User: The target is 6,7-dimethyl-8-ribityllumazine synthase from the PVC group.

Target sequence: MGKGISKSIDPIGGIGARQVLGTLDASGMRFGIVVARFNDELTDELARSACQCLEQHGAKPETIDVVRVPGAYEIPVVAEKMAAGKRYDALIVLGVVVEGETQHAQMIIDTTGQSILDIACRHQIPVINEIVGVRNWAQAKARCLGGENTRGWYAAEAAIETARVYKQLG

Starting minibinder: MSSSKYDQKEIIRVILELVKEGRVKVKPGEEAAFILKTKDGDNIYVAMKRHAENSFQIFLFFENGGHVVFHVDADN

Modelled complex:
């Protein structure tokens, strides 16, 4: 019996409607950000946008740890160490992989994505994955630059919302 | 080699197929939530925000307490 997913779905109904939803209130929380330096012109903007979002919603700068690693492949091992330390309410991982810069871009995205999912399940901590895979630089810029419409901003919103959900469950 | 309990690529594939088939209805700017079942009988609670025509932010909640969020870009 494999790890397959059935196409049978339950209606949204009451089970999914326990309505444990988070709010955009980051006060009192700690966040860990792991960001790849590869393509740092873009990844620095992702990290900046994420930090700006967290701070705009009440996180203090001293409660946000930004850890830089060389590339996307180095993100999972660092994220795992941070998750195991139990010091954060949520983790955010940020990277940019452009197809023209490597012939294995899709394999990098798939491998790191699966690793991040495994880490979140193993350590029971929210992990927001924005290791962005794009076909070209125009697409990379569109996703990483522009403030509140960036993957970095969306990642921070998700981190806050999810961390609040976890606090409601505990 | 560690064995993953959940296969993210398979989860993504199924979610995108359900959207394409109209079984999950979510327009740009909308959100949707539903439960996927694994062949082993586990529930995966899915919430998603469609930020644009082919941009989905997917929240997965696993019965063991794990939670991951990621973006999926889908070609139309």
């Amino acid at each position: 019996m494999g790890k397959g997913i059935s196409k049978s779905i339950d209606p949204i109904g009451g089970i999914g409607a326990r309505q444990v939803l988070g709010t955009l209130d980051a006060s009192g929380m700690r966040f860990g950000i792991v960001v790849a330096r590869f393509n740092d012109e873009l990844t620095d903007e992702l990290a900046r946008s994420a930090c700006q979002c967290l701070e705009q919603h009440g996180a203090k700068p001293e409660t946000i740890d930004v850890v830089r690693v060389p590339g996307a492949y180095e993100i999972p091992v660092v994220a795992e160490k941070m998750a195991a330390g139990k010091r954060y309410d949520a983790l955010i991982v940020l990277g940019v992989v452009v197809e023209g810069e490597t012939q294995h871009a899709q394999m990098i995205i798939d491998t790191t994505g699966q690793s991040i999912l495994d880490i979140a399940c193993r350590h029971q901590i929210p992990v927001i994955n924005e290791i962005v895979g794009v076909r070209n630089w125009a697409q990379a810029k569109a996703r990483c630059l522009g403030g509140e419409n960036t993957r970095g901003w969306y990642a921070a919103e998700a981190a806050i919302e999810t961390a609040r959900v976890y606090k409601q469950l505990g | 080699m560690s064995s993953s309990k959940y296969d993210q690529k398979e989860i993504i594939r199924v979610i995108l197929e359900l959207v394409k088939e109209g079984r999950v209805k979510v327009k740009p700017g909308e959100e949707a939530a539903f439960i996927l079942k694994t062949k082993d009988g586990d529930n995966i609670y899915v919430a998603m925000k469609r930020h644009a025509e082919n941009s989905f932010q997917i929240f997965l909640f696993f019965e063991n307490g794990g939670h991951v969020v990621f973006h999926v870009d889908a070609d139309n």

Model: All structures and binding changes here are computed, reflecting how a structure prediction model judges each variant's interface, and none is measured.

User: What does Glu10Asn do in the binder's first helix?

Model: It is predicted to be severely damaging. Glu10 rests against target Ile5, whereas with asparagine the model cannot place the binder reliably. The shorter side chain may reach Ile5 poorly, though that hardly explains so large an effect.

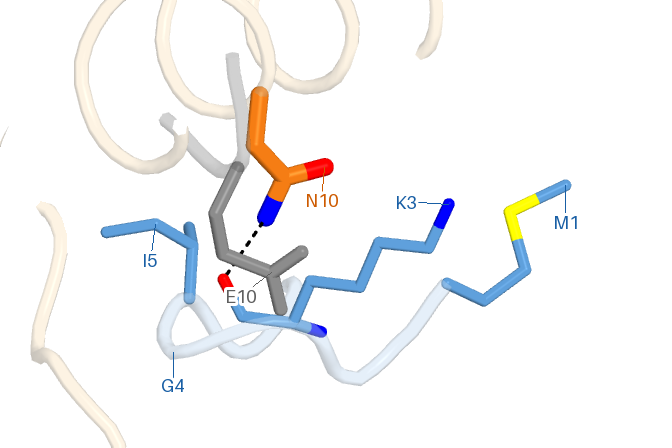
Glu10Asn is shown near target Lys3, Gly4 and Ile5, with the old side chain gray, the new one orange and target residues blue. The close-ups each come from a single predicted structure, whose polar contacts are dashed; the text follows the consensus of the predictions, so the two can differ.

User: What about Gln8Leu, in the same helix?

Model: This candidate ranks far better and becomes the incumbent. Gln8 lies against target Gly113 and Leu117, and its backbone hydrogen-bonds to Gln114. Leucine keeps all of that and also packs against Gln114. A nonpolar side chain probably suits this partly greasy helical surface. Elsewhere, binder Ala47 and Phe59 gain contact with target Leu21, and binder Phe61 with target Val20.

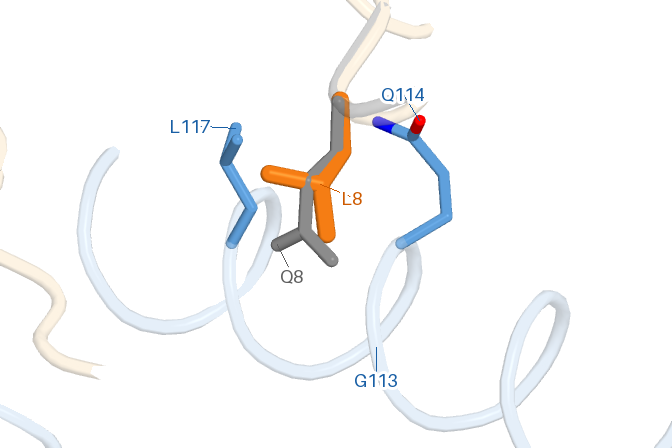
Gln8Leu is shown with target Gly113, Gln114 and Leu117.

User: With Leu8 in place, how does Phe59Trp fare?

Model: It ranks far worse. Phe59, on the binder's third strand, nestles against target Leu21, Ala158 and Thr162. Tryptophan yields no dependable complex, perhaps because its larger ring overfills a space that phenylalanine fits.

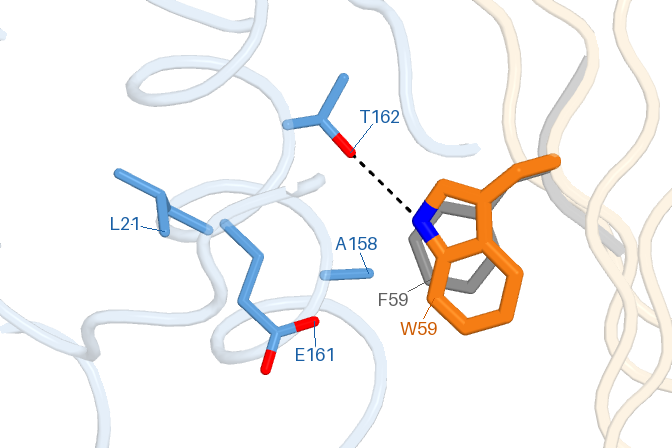
Phe59Trp is shown with target Leu21, Ala158, Glu161 and Thr162.

User: And Phe59Lys?

Model: That is also predicted to be very damaging, and the binding arrangement becomes uncertain. Lysine would bring a charge to the largely nonpolar patch under the ring. Together, these substitutions suggest that the site selects for both size and hydrophobicity.

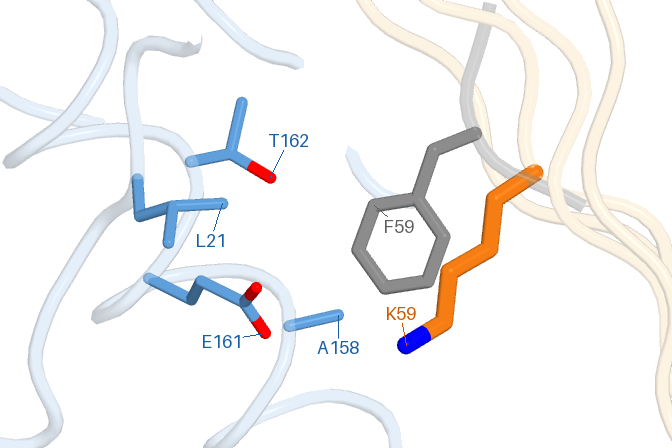
Phe59Lys is shown with target Leu21, Ala158, Glu161 and Thr162.

User: How does Glu21Met compare with the incumbent?

Model: It ranks much worse. Glu21, in the binder's first helix, forms a salt bridge with target Lys7. Methionine has no charge to offer that lysine, which may be why no convincing complex emerges.

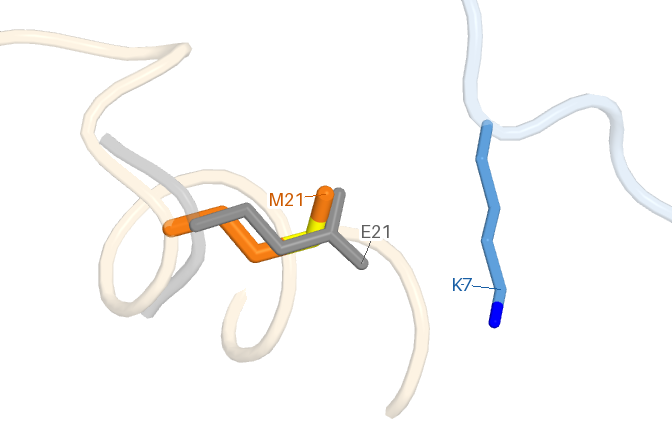
Glu21Met is shown with target Lys7.

User: What happens with Lys9Met?

Model: The prediction is heavy damage. Binder Lys9, next to Leu8, both touches target Asp110 and forms a salt bridge with it. With methionine, the binder's position is unresolved. The side chains are similar in shape, so the missing positive charge is the likely cause.

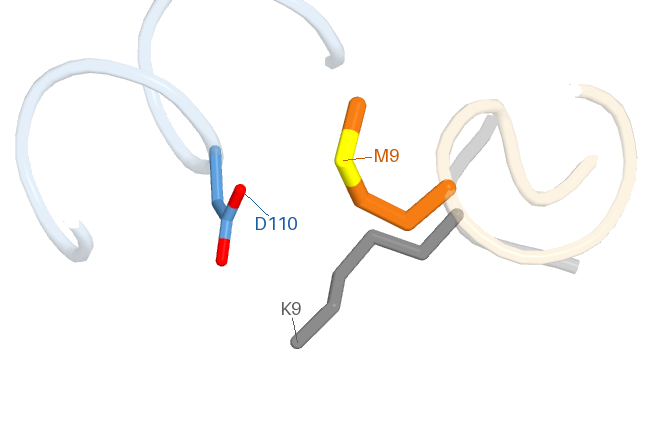
Lys9Met is shown with target Asp110.

User: And Lys9Glu?

Model: It too falls far below the incumbent, with no trustworthy placement. Glutamate would face target Asp110 with a like charge, presumably turning attraction into repulsion.

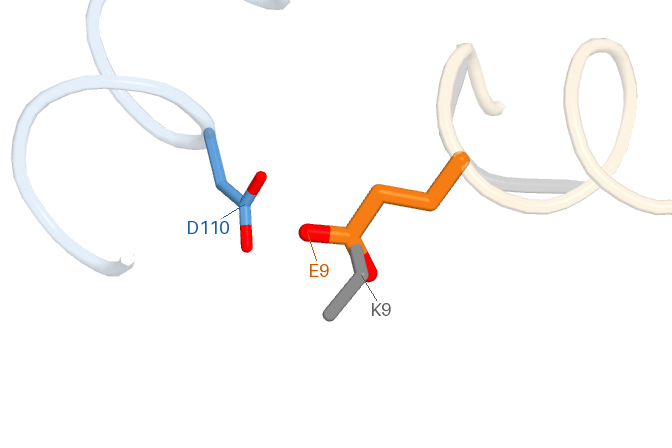
Lys9Glu is shown with target Asp110.

User: What does His71Tyr do on the binder's fourth strand?

Model: It is predicted to be highly damaging. His71 hydrogen-bonds to target Glu130 and fits against Glu130, Arg151 and Tyr154. The tyrosine variant has no reliable docking. Its longer side chain may crowd these neighbors and misplace the hydrogen-bonding group.

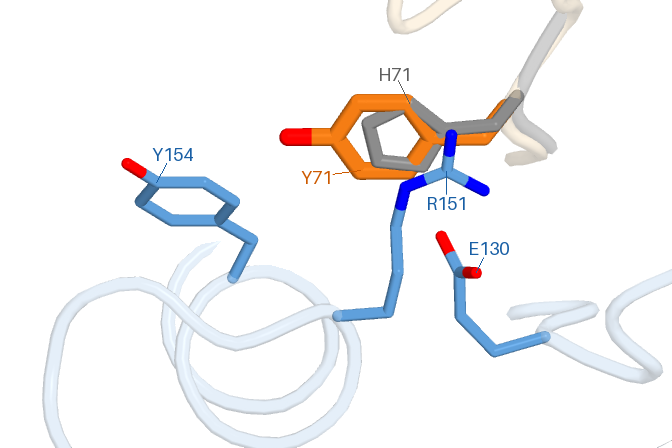
His71Tyr is shown with target Glu130, Arg151 and Tyr154.

User: How about Asn64Asp, in the loop before that strand?

Model: This candidate ranks far worse. Asn64 touches target Cys121, and its backbone hydrogen-bonds to target Gln124. Aspartate could in principle keep that backbone bond, yet the model settles on no clear complex. The new charge may be unwelcome beside Cys121, but the contacts leave the cause open.

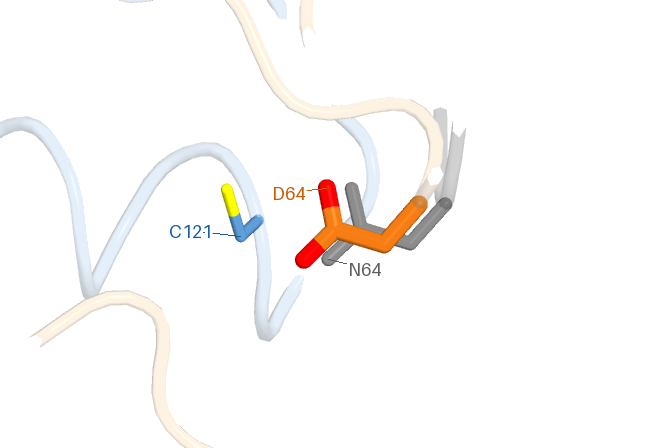
Asn64Asp is shown with target Cys121.

User: What is the outcome for Gln57Thr?

Model: A large loss is predicted. From the binder's third strand, Gln57 reaches out to hydrogen-bond with the backbone of target Tyr154. Threonine is probably too short to do the same, and the binding geometry becomes doubtful.

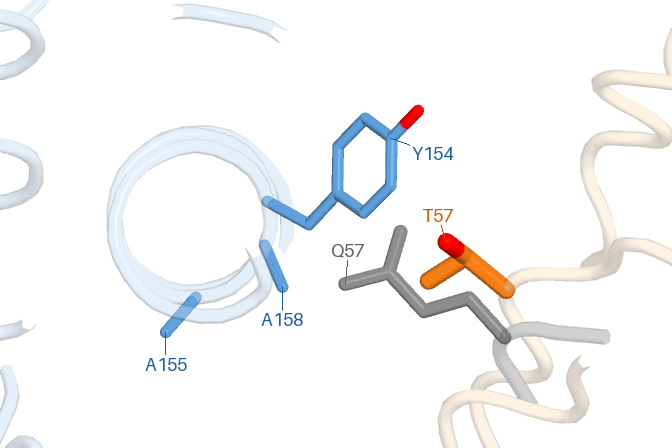
Gln57Thr is shown with target Tyr154, Ala155 and Ala158.

User: And Val14Trp, back in the first helix?

Model: It ranks much worse. Val14 packs against target Ile5 and Lys7, and tryptophan keeps both while adding Ser6. However, binder Asp7 loses touch with target Lys3, and binder Leu18 with target Lys7 and Ile9. The bulky ring seems to nudge the target's N-terminal segment away from the helix, so a local gain costs contacts on either side.

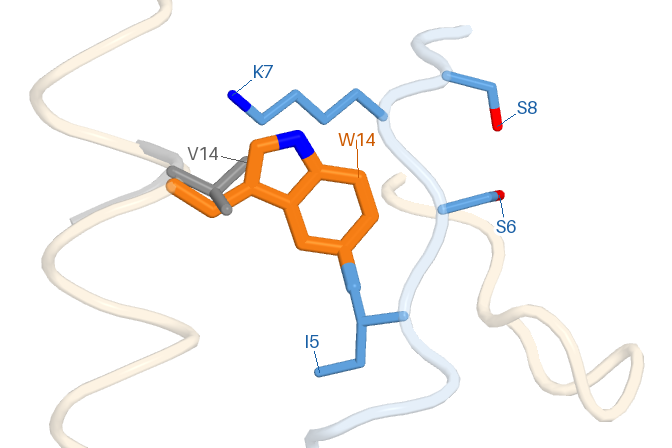
Val14Trp is shown with target Ile5, Ser6, Lys7 and Ser8.

User: What does His51Arg do on the second strand?

Model: It is predicted to be strongly advantageous, and the new incumbent carries both Leu8 and Arg51. His51 leans on target Tyr154. Arginine preserves that contact and adds a salt bridge to target Glu157, so its reach and positive charge plausibly explain the gain. Meanwhile, binder Ala47 picks up target Ala17, and binder Phe61 lets go of target Val20.

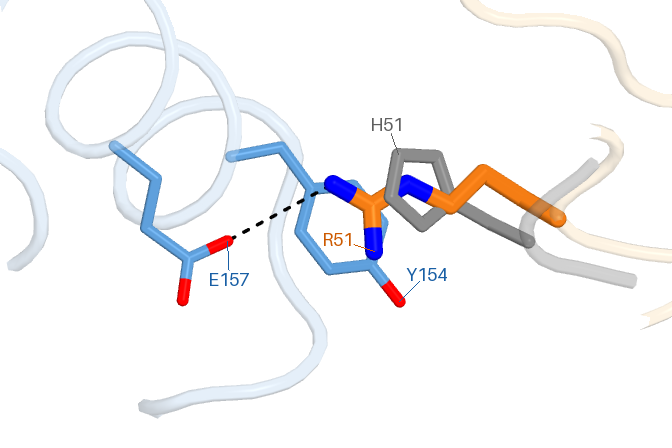
His51Arg is shown with target Tyr154 and Glu157.

User: How does Glu17Val fare on that background?

Model: It ranks far worse. Glu17, in the first helix, forms a salt bridge with target Lys7, which valine only grazes. The bridge from binder Glu21 to Lys7 disappears too, as do the contacts of binder Glu31 and Ala47 with target Ala17. The glutamates appear to hold that lysine in place together.

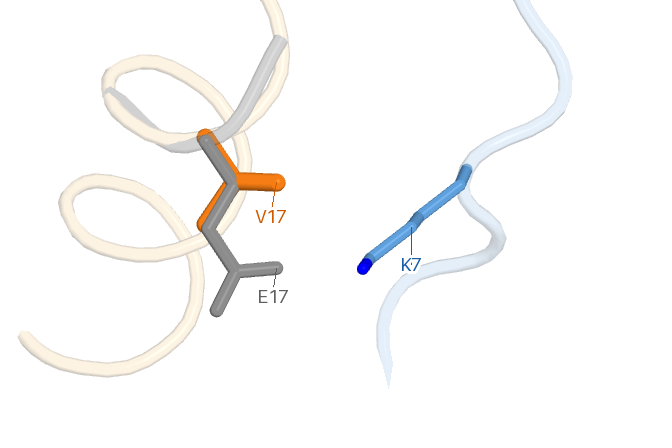
Glu17Val is shown with target Lys7.

User: What about His67Ala, on the fourth strand?

Model: It ranks better and takes over as the incumbent. His67 touches target Pro126, Thr162 and Tyr166, with its backbone hydrogen-bonded to Tyr166 and paired with that of Val127. Alanine retains only the Pro126 contact and the Val127 pairing. Elsewhere, binder Ala47 gains target Val20, while binder Asn64 loses target Cys121. The contacts don't readily explain the improvement, though a small side chain may let the paired strands settle more comfortably.

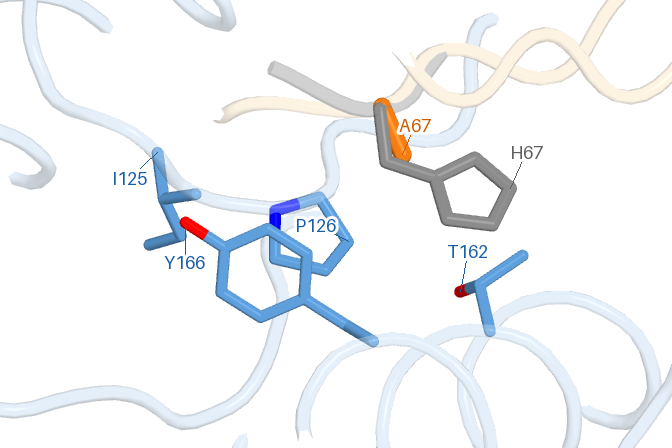
His67Ala is shown with target Ile125, Pro126, Thr162 and Tyr166.

User: And Lys9Arg?

Model: It is predicted to be tolerated, ranking about level, so the incumbent keeps Lys9. Arginine maintains the salt bridge to target Asp110 without lysine's packing there, and binder Asp40 loses a hydrogen bond to the backbone of target Gly2. Set beside methionine and glutamate, this suggests that positive charge is what matters here.

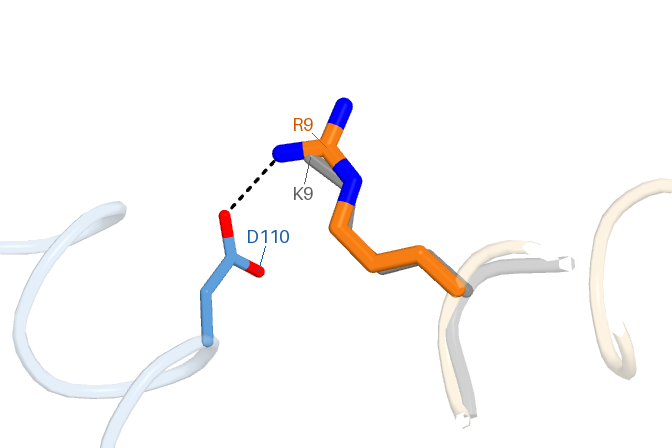
Lys9Arg is shown with target Asp110.

User: Which design is best overall?

Model: The one combining Gln8Leu, His51Arg and His67Ala. It ranks far better than the starting design, and its interface is predicted with confidence.

Final sequence: MSSSKYDLKEIIRVILELVKEGRVKVKPGEEAAFILKTKDGDNIYVAMKRRAENSFQIFLFFENGGAVVFHVDADN

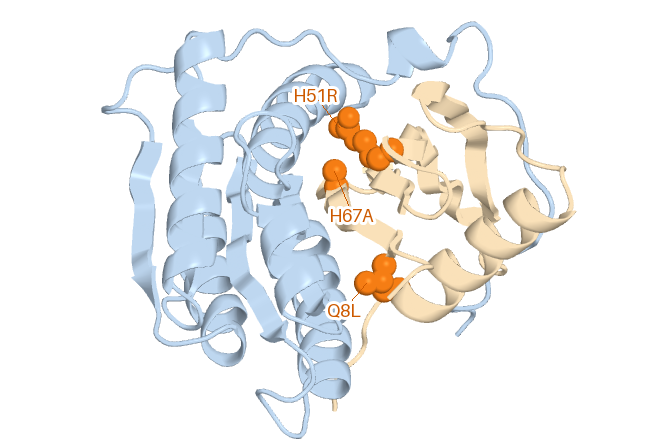
The whole final complex is shown with the target pale blue, the binder pale orange and the side chains that differ from the start as orange spheres.

User: What does this target want from a binder?

Model: The modelled interface rests on backbone pairing, untested by these substitutions: binder Ile35, Lys37 and Lys39 pair with the target's N-terminal segment, and binder Ala67 and Val69 with target Val127 and Asn129.

Around that frame, the predictions favor well-fitted nonpolar side chains in the binder: leucine at 8 against target Leu117, phenylalanine at 59 against target Leu21 and Ala158, compact valine at 14 and alanine at 67. They also favor complementary charges, with lysine or arginine at 9 for target Asp110, arginine at 51 for target Glu157, and glutamates at 17 and 21 for target Lys7. Binder Glu10, Gln57, Asn64 and His71 are best kept, although only one alternative is tested for each.

The predictions argue against larger rings at binder positions 14, 59 and 71, new charges at 59 or 64, shorter side chains at 10 or 57, and neutralizing or reversing the charges that face target Lys7 and Asp110.